# Mutating a nanobody against an FMN-dependent NADH:quinone oxidoreductase

The target was this enzyme from Cyanophyceae: MKILRIDSSVRYTHSVSRQLTDELLSRLTQQHPDAEIIVRDVAKGLPFVNEAMVAAYNTPDEDRTPEQKEILQPSNELVAELQAADLLVMGVPIYNFSVPAPLKAYIDLVARANLTFTYSSEGPKGLLKDRPTYIIITSGGTTVGSDIDYTSGYLKLVLGFLGIESIEIIAADSLSRTGSDKLERVREQLQALPTA

The starting nanobody was: EVQLVESGGGQVETGGSLRLSCQASGSRSDIFTQAWFRQRPGKEREFVATIILSTGLTTYGSSVKGRFTISRDNAKSTVYLQMNSLKPEDTAVYYCYALVRTSSSWGQGTQVTVSS

The predicted pose of the binder on its target:
Amino acid sequence: MKILRIDSSVRYTHSVSRQLTDELLSRLTQQHPDAEIIVRDVAKGLPFVNEAMVAAYNTPDEDRTPEQKEILQPSNELVAELQAADLLVMGVPIYNFSVPAPLKAYIDLVARANLTFTYSSEGPKGLLKDRPTYIIITSGGTTVGSDIDYTSGYLKLVLGFLGIESIEIIAADSLSRTGSDKLERVREQLQALPTA
Amino acid sequence: EVQLVESGGGQVETGGSLRLSCQASGSRSDIFTQAWFRQRPGKEREFVATIILSTGLTTYGSSVKGRFTISRDNAKSTVYLQMNSLKPEDTAVYYCYALVRTSSSWGQGTQVTVSS
Repeated sequence: MKILRIDSSVRYTHSVSRQLTDELLSRLTQQHPDAEIIVRDVAKGLPFVNEAMVAAYNTPDEDRTPEQKEILQPSNELVAELQAADLLVMGVPIYNFSVPAPLKAYIDLVARANLTFTYSSEGPKGLLKDRPTYIIITSGGTTVGSDIDYTSGYLKLVLGFLGIESIEIIAADSLSRTGSDKLERVREQLQALPTA
Repeated sequence: EVQLVESGGGQVETGGSLRLSCQASGSRSDIFTQAWFRQRPGKEREFVATIILSTGLTTYGSSVKGRFTISRDNAKSTVYLQMNSLKPEDTAVYYCYALVRTSSSWGQGTQVTVSS
């Protein structure tokens, strides 16, 4: 069993999303102690998609130059990690109502025609097999699911576009107002999750 | 790589106590969870206890809750399992386990035998 952990918080020592993600993985591995964990920490930085990369994406694989193959290598690595995962865990603090910029860069790099989605006569279709996906969303002021939450709906939309529909959102939101009481309820929710 | 070495196993009477130790070495800074599992004769490996390093939170298997305590000494990079009120059903090989950023690691195991 392979678990892909995606961390996106720019904080390391006081990150609620990283702490709750640690707790979730501890819960999941109680039943799967031999699980392989692949960590993608996007806060360490990813290239932004640029014009040369788009040109390489749009070139058929057999026609790509060696330079185009090299430009695509970071995207190919991320796609391979995502394709290989049996279970996905994402830690997502809300920054300015939305996903952190490094996570958006990740999404841009893994949305690949004919690797993670394809075109059909009926429009685009996701190529990733569906898998259990847990998204831990944290916020100080933004309530998850409210009209100003441009994070949870976006993640459901874009992951669904790629073929991932089995998504559970774990919301540790509005922590500036609710503090330790909310965190304790979230921790109880994590311990109650099915591990299979 | 993280290497885990268990110690403290042995034979003890029913109702007795033992303390297991697990010392971690190697790339220890990537560890975020340490735990104990056990394998009873003829059974699959089962969860015993875990400690999350960033928060200190602990969780126990239902068969050991209230009798066993997991703890950690950060200065020694050592995790302990204090086992009290031992029963013959606690007879098993006890394995130390560490969850790291890129993999899981297992110790070689230490035998605990609880006699009547």

The site centered on the target helix spanning Q19 to Q30, including the acidic D22 and E23. Around it lay loop residues P33 and D34, strand residues R5, D7, I37 and V39, and helical R187 and Q191.

Nothing here was measured: the complexes were predicted, and every outcome was computed from them. Numbering ran sequentially along each chain, without an antibody scheme. Each round mutated the best nanobody so far, the parent sequence.

## 1. I52→V

We begin in CDR2, where I52→V was predicted to be beneficial. Isoleucine had rested against target E23 and S26; valine met D22 and E23. Binder T50 and T55 gained hydrogen bonds to target S26 and E23, respectively, and binder F37 reached target Q30. The smaller side chain perhaps let its neighbors settle against the helix. It was kept.

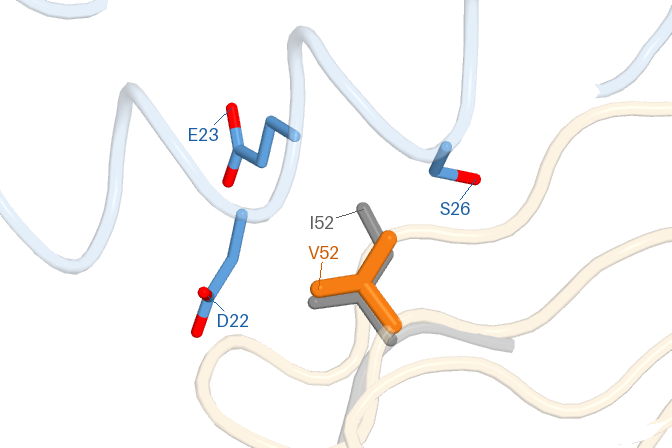
I52→V beside target D22, E23 and S26, with the old side chain gray, the new one orange and target residues blue. Here and below, any dashes link polar atoms that lie close in one sampled model; the text goes by what most predictions agree on, which may be fewer bonds.

## 2. Y97→F/L99→E

With Y97→F/L99→E in CDR3, the nanobody was far less likely to bind, by the model. Y97 had touched target P33 and hydrogen-bonded to its backbone, while L99 lay against target T29 and I37. The variant could not be placed reliably. Removing the hydroxyl, burying a charge, or both could have been responsible.

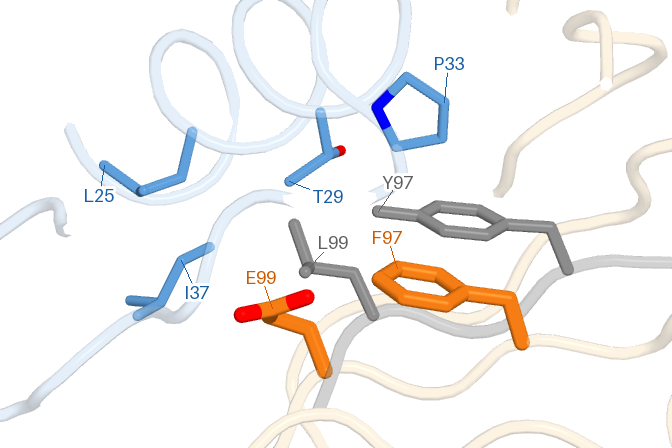
Y97→F/L99→E with target L25, T29, P33 and I37.

## 3. Y97→L

The single mutation Y97→L was expected to give a weaker binder. Leucine only grazed target T29 and P33 and could not supply tyrosine's hydrogen bond. Binder F37 also lost target Q30, and binder T59 its hydrogen bond to target Q191, suggesting that tyrosine steadied the wider interface.

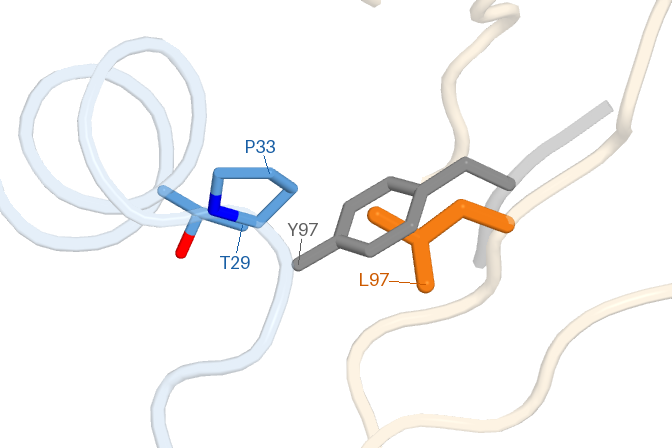
Y97→L near target T29 and P33.

## 4. V52→Y

Back in CDR2, V52→Y was predicted to be strongly deleterious. Valine had fitted against target D22 and E23, whereas tyrosine yielded no dependable complex. There was probably too little room for a ring so close to the helix.

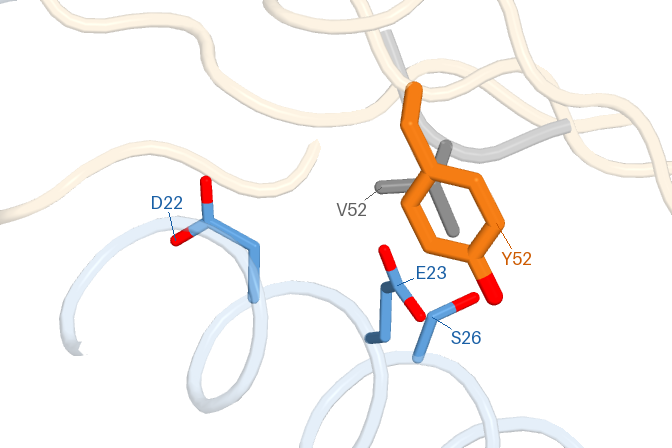
V52→Y with target D22, E23 and S26.

## 5. Y97→F/L99→I

The conservative pair Y97→F/L99→I made binding less likely, by the model. Isoleucine preserved leucine's contacts with target T29 and I37, but phenylalanine leaned on target T29, giving up tyrosine's packing and hydrogen bond at P33. Other contacts with target Q30 and Q191 also disappeared. The missing hydroxyl was a plausible cause, though it was not tested alone.

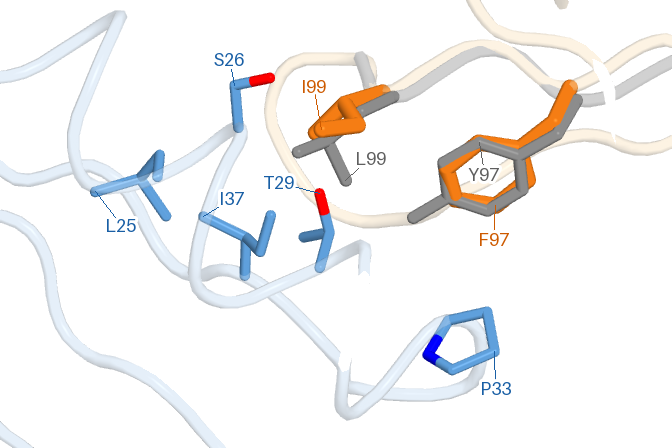
Y97→F/L99→I among target L25, S26, T29, P33 and I37.

## 6. F32→H

In CDR1, F32→H was predicted to be deleterious. Phenylalanine had touched target D22 and L25, and histidine retained only D22. Binder L57 also lost target Q191. A polar ring may have suited this partly hydrophobic spot less well, despite the nearby acid.

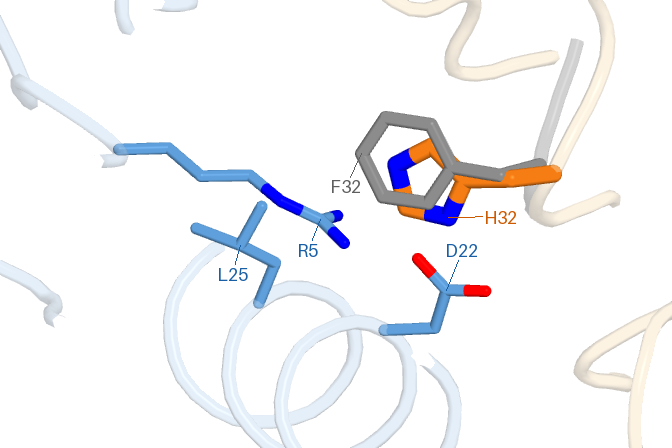
F32→H beside target R5, D22 and L25.

## 7. V52→K

The V52→K variant was expected to be a much weaker binder. A positive charge might seem a good match for valine's partners, target D22 and E23, yet no trustworthy arrangement emerged. As with tyrosine, size seemed the likely obstacle.

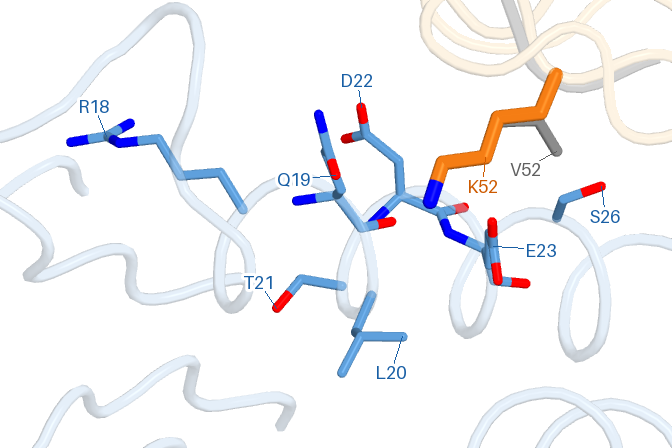
V52→K laid onto the parent's pose, with target R18 through E23 and S26.

## 8. T55→S/L57→Y

Together, the CDR2 mutations T55→S/L57→Y were predicted to be beneficial. Serine kept threonine's contact with target Q19 and its hydrogen bond to E23. Tyrosine retained leucine's partners, target E23 and Q191, and added R187. Binder T59 moved its hydrogen bond from target Q191 to Q30.

An aromatic ring can lie along long charged side chains, which may have helped, but neither mutation was isolated. Both entered the parent sequence.

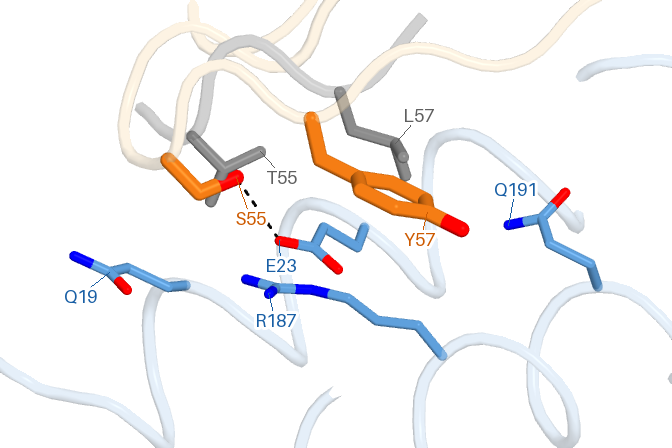
T55→S/L57→Y with target Q19, E23, R187 and Q191.

## 9. T33→P/Y97→R

Combining T33→P/Y97→R left the nanobody far less likely to bind, by the model. Binder T33 had only brushed target D22 and S26, while Y97 held target P33. The new complex was too uncertain to interpret. Proline might have distorted CDR1, and flexible arginine might have replaced the tyrosine ring poorly.

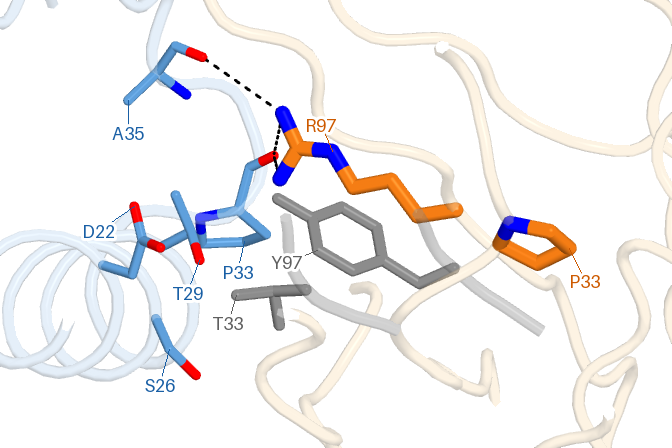
T33→P/Y97→R with target D22, S26, T29, P33 and A35.

## 10. R101→W

In CDR3, R101→W was predicted to be severely deleterious. Arginine had touched target V39 while sitting near the similarly charged target R5. Tryptophan kept V39 and removed that apparent repulsion, so the contacts did not explain the result.

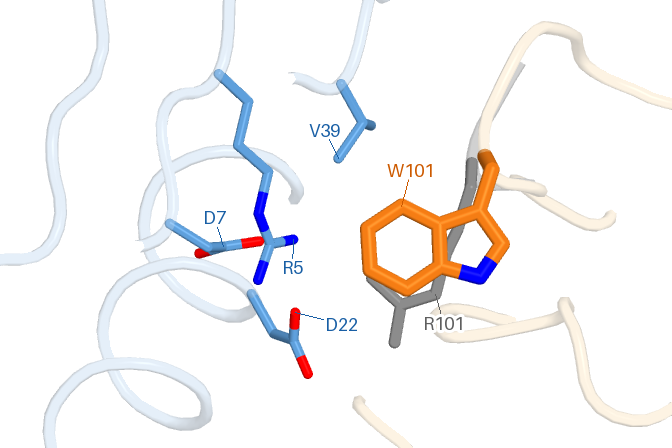
R101→W near target R5, D7, D22 and V39.

## 11. S55→K/Y57→H

The pair S55→K/Y57→H was expected to produce a far weaker binder. Serine had hydrogen-bonded to target E23, and tyrosine had spanned target E23, R187 and Q191. The variant found no convincing placement. Lysine may have crowded the helix, or histidine covered too little surface.

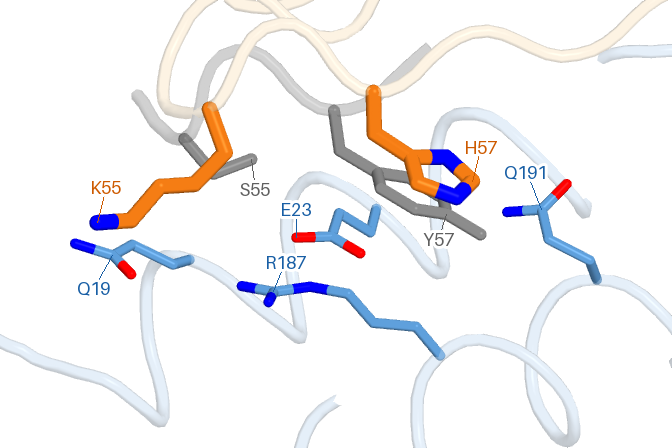
S55→K/Y57→H beside target Q19, E23, R187 and Q191.

## 12. T33→Y/S54→H

By the model, T33→Y/S54→H made binding much less likely. Tyrosine replaced threonine's glancing contacts with packing against target S26 and a hydrogen bond to T29. Histidine, however, lost the hydrogen bonds that S54 had made to target Q19 and D22, and binder T50 and T59 lost theirs to target S26 and Q30. The added bulk apparently disrupted a close polar fit.

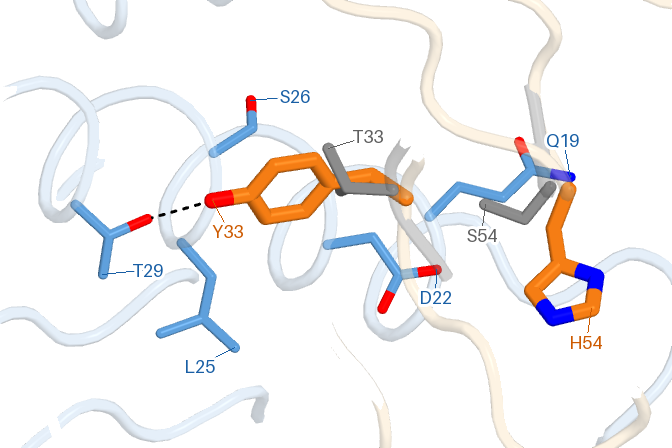
T33→Y/S54→H with target Q19, D22, L25, S26 and T29.

## 13. F32→I

The F32→I variant was expected to be a stronger binder and became the parent sequence. Like histidine earlier, isoleucine kept target D22 and lost L25, so contacts alone could not account for their opposite outcomes. One reading was that this position preferred a compact, nonpolar side chain.

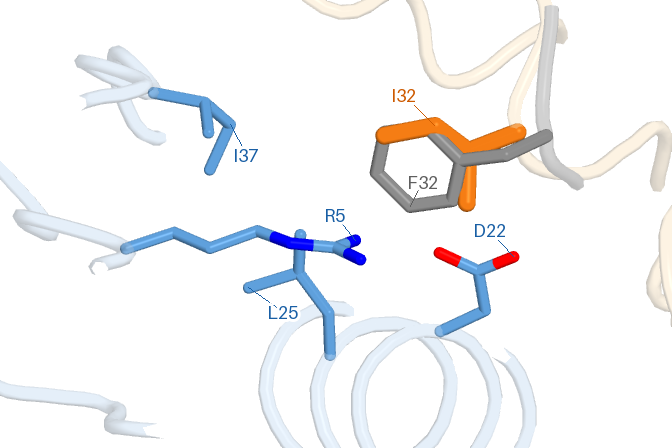
F32→I among target R5, D22, L25 and I37.

## 14. V52→E/Y97→F

Next, V52→E/Y97→F was predicted to be highly deleterious. Glutamate kept target E23, lost D22 and hydrogen-bonded to S26, as binder T33 now did too. Binder T50 and S54 lost their bonds to target S26 and D22. Phenylalanine still touched target P33 but lacked the backbone bond. Either an acid beside acids or the absent hydroxyl could have contributed.

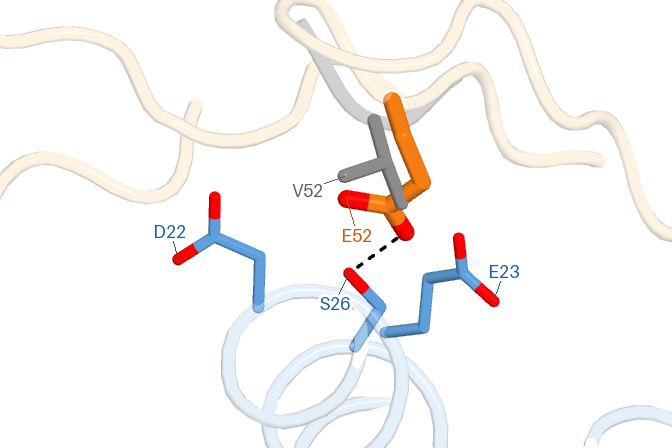
V52→E beside target D22, E23 and S26.

## 15. V100→L/S103→G

With V100→L/S103→G in CDR3, the nanobody was more likely to bind, by the model, and both mutations were carried forward. Position 100 only skimmed target I37 before and after, and position 103 had no lasting contact. A salt bridge from binder R45 to target D34 was even lost, leaving the gain unexplained by contacts.

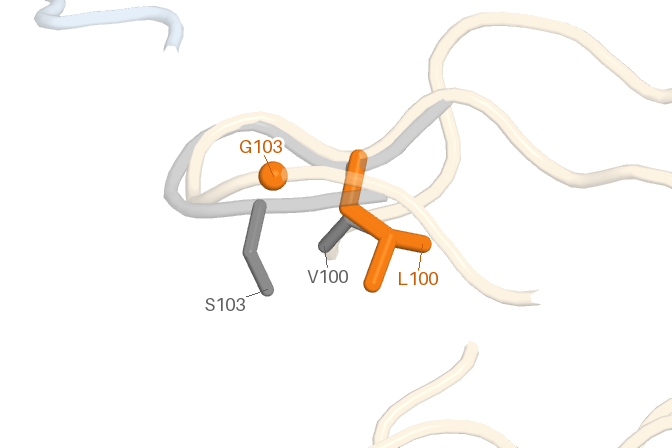
V100→L/S103→G, with no target residue near enough to draw.

## 16. V52→I/S55→L

The V52→I/S55→L variant was expected to be a much weaker binder. Isoleucine traded target D22 for S26, as in the starting design. Leucine lost serine's hydrogen bond to target E23 and made only faint contacts. Binder S54 lost its bond to target D22, and binder Y57 left target E23 and R187 for Q191. The two larger side chains plausibly unseated CDR2.

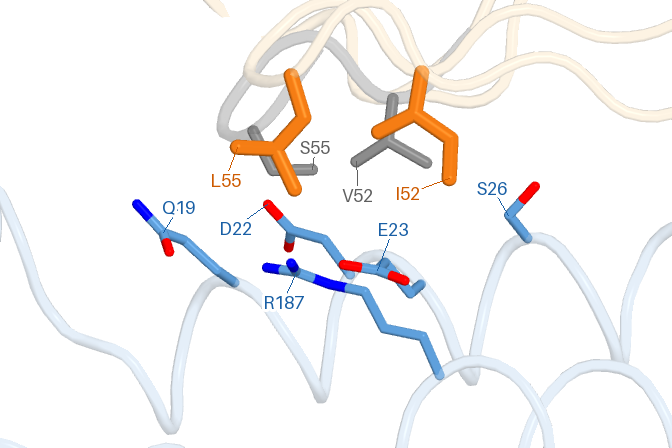
V52→I/S55→L with target Q19, D22, E23, S26 and R187.

## The resulting design

The best design came from round 15 and carried F32→I/I52→V/T55→S/L57→Y/V100→L/S103→G. Its interface was confidently modelled, and it was expected to be a far stronger binder than the start.

Its sequence was: EVQLVESGGGQVETGGSLRLSCQASGSRSDIITQAWFRQRPGKEREFVATIVLSSGYTTYGSSVKGRFTISRDNAKSTVYLQMNSLKPEDTAVYYCYALLRTGSSWGQGTQVTVSS

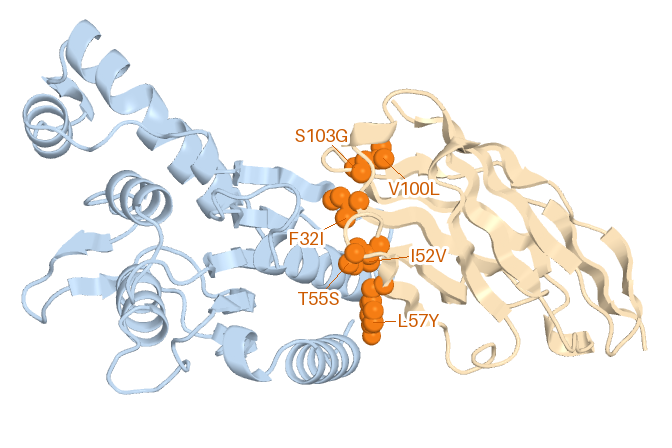
The final complex, with the target pale blue, the binder pale orange and side chains differing from the start as orange spheres.

## What the predictions favored

Along the target helix, the predictions favored small CDR2 side chains: valine at 52, with T50, S54 and S55 hydrogen-bonding to target S26, D22 and E23, respectively. Beside them, aromatic Y57 covered target E23 and R187, and nonpolar I32 met target D22.

At the target loop, they favored binder Y97, offering both a ring and a hydroxyl to target P33, supported by binder F37, S104 and W106. Hydrophobic L99 covered target L25, T29 and I37.

They disfavored bulky or charged residues at binder position 52, histidine at 32, leucine at 97 and tryptophan at 101. Larger residues at 54 or 55, phenylalanine at 97 and an acid at 99 also looked best avoided, although these were tried only alongside other mutations.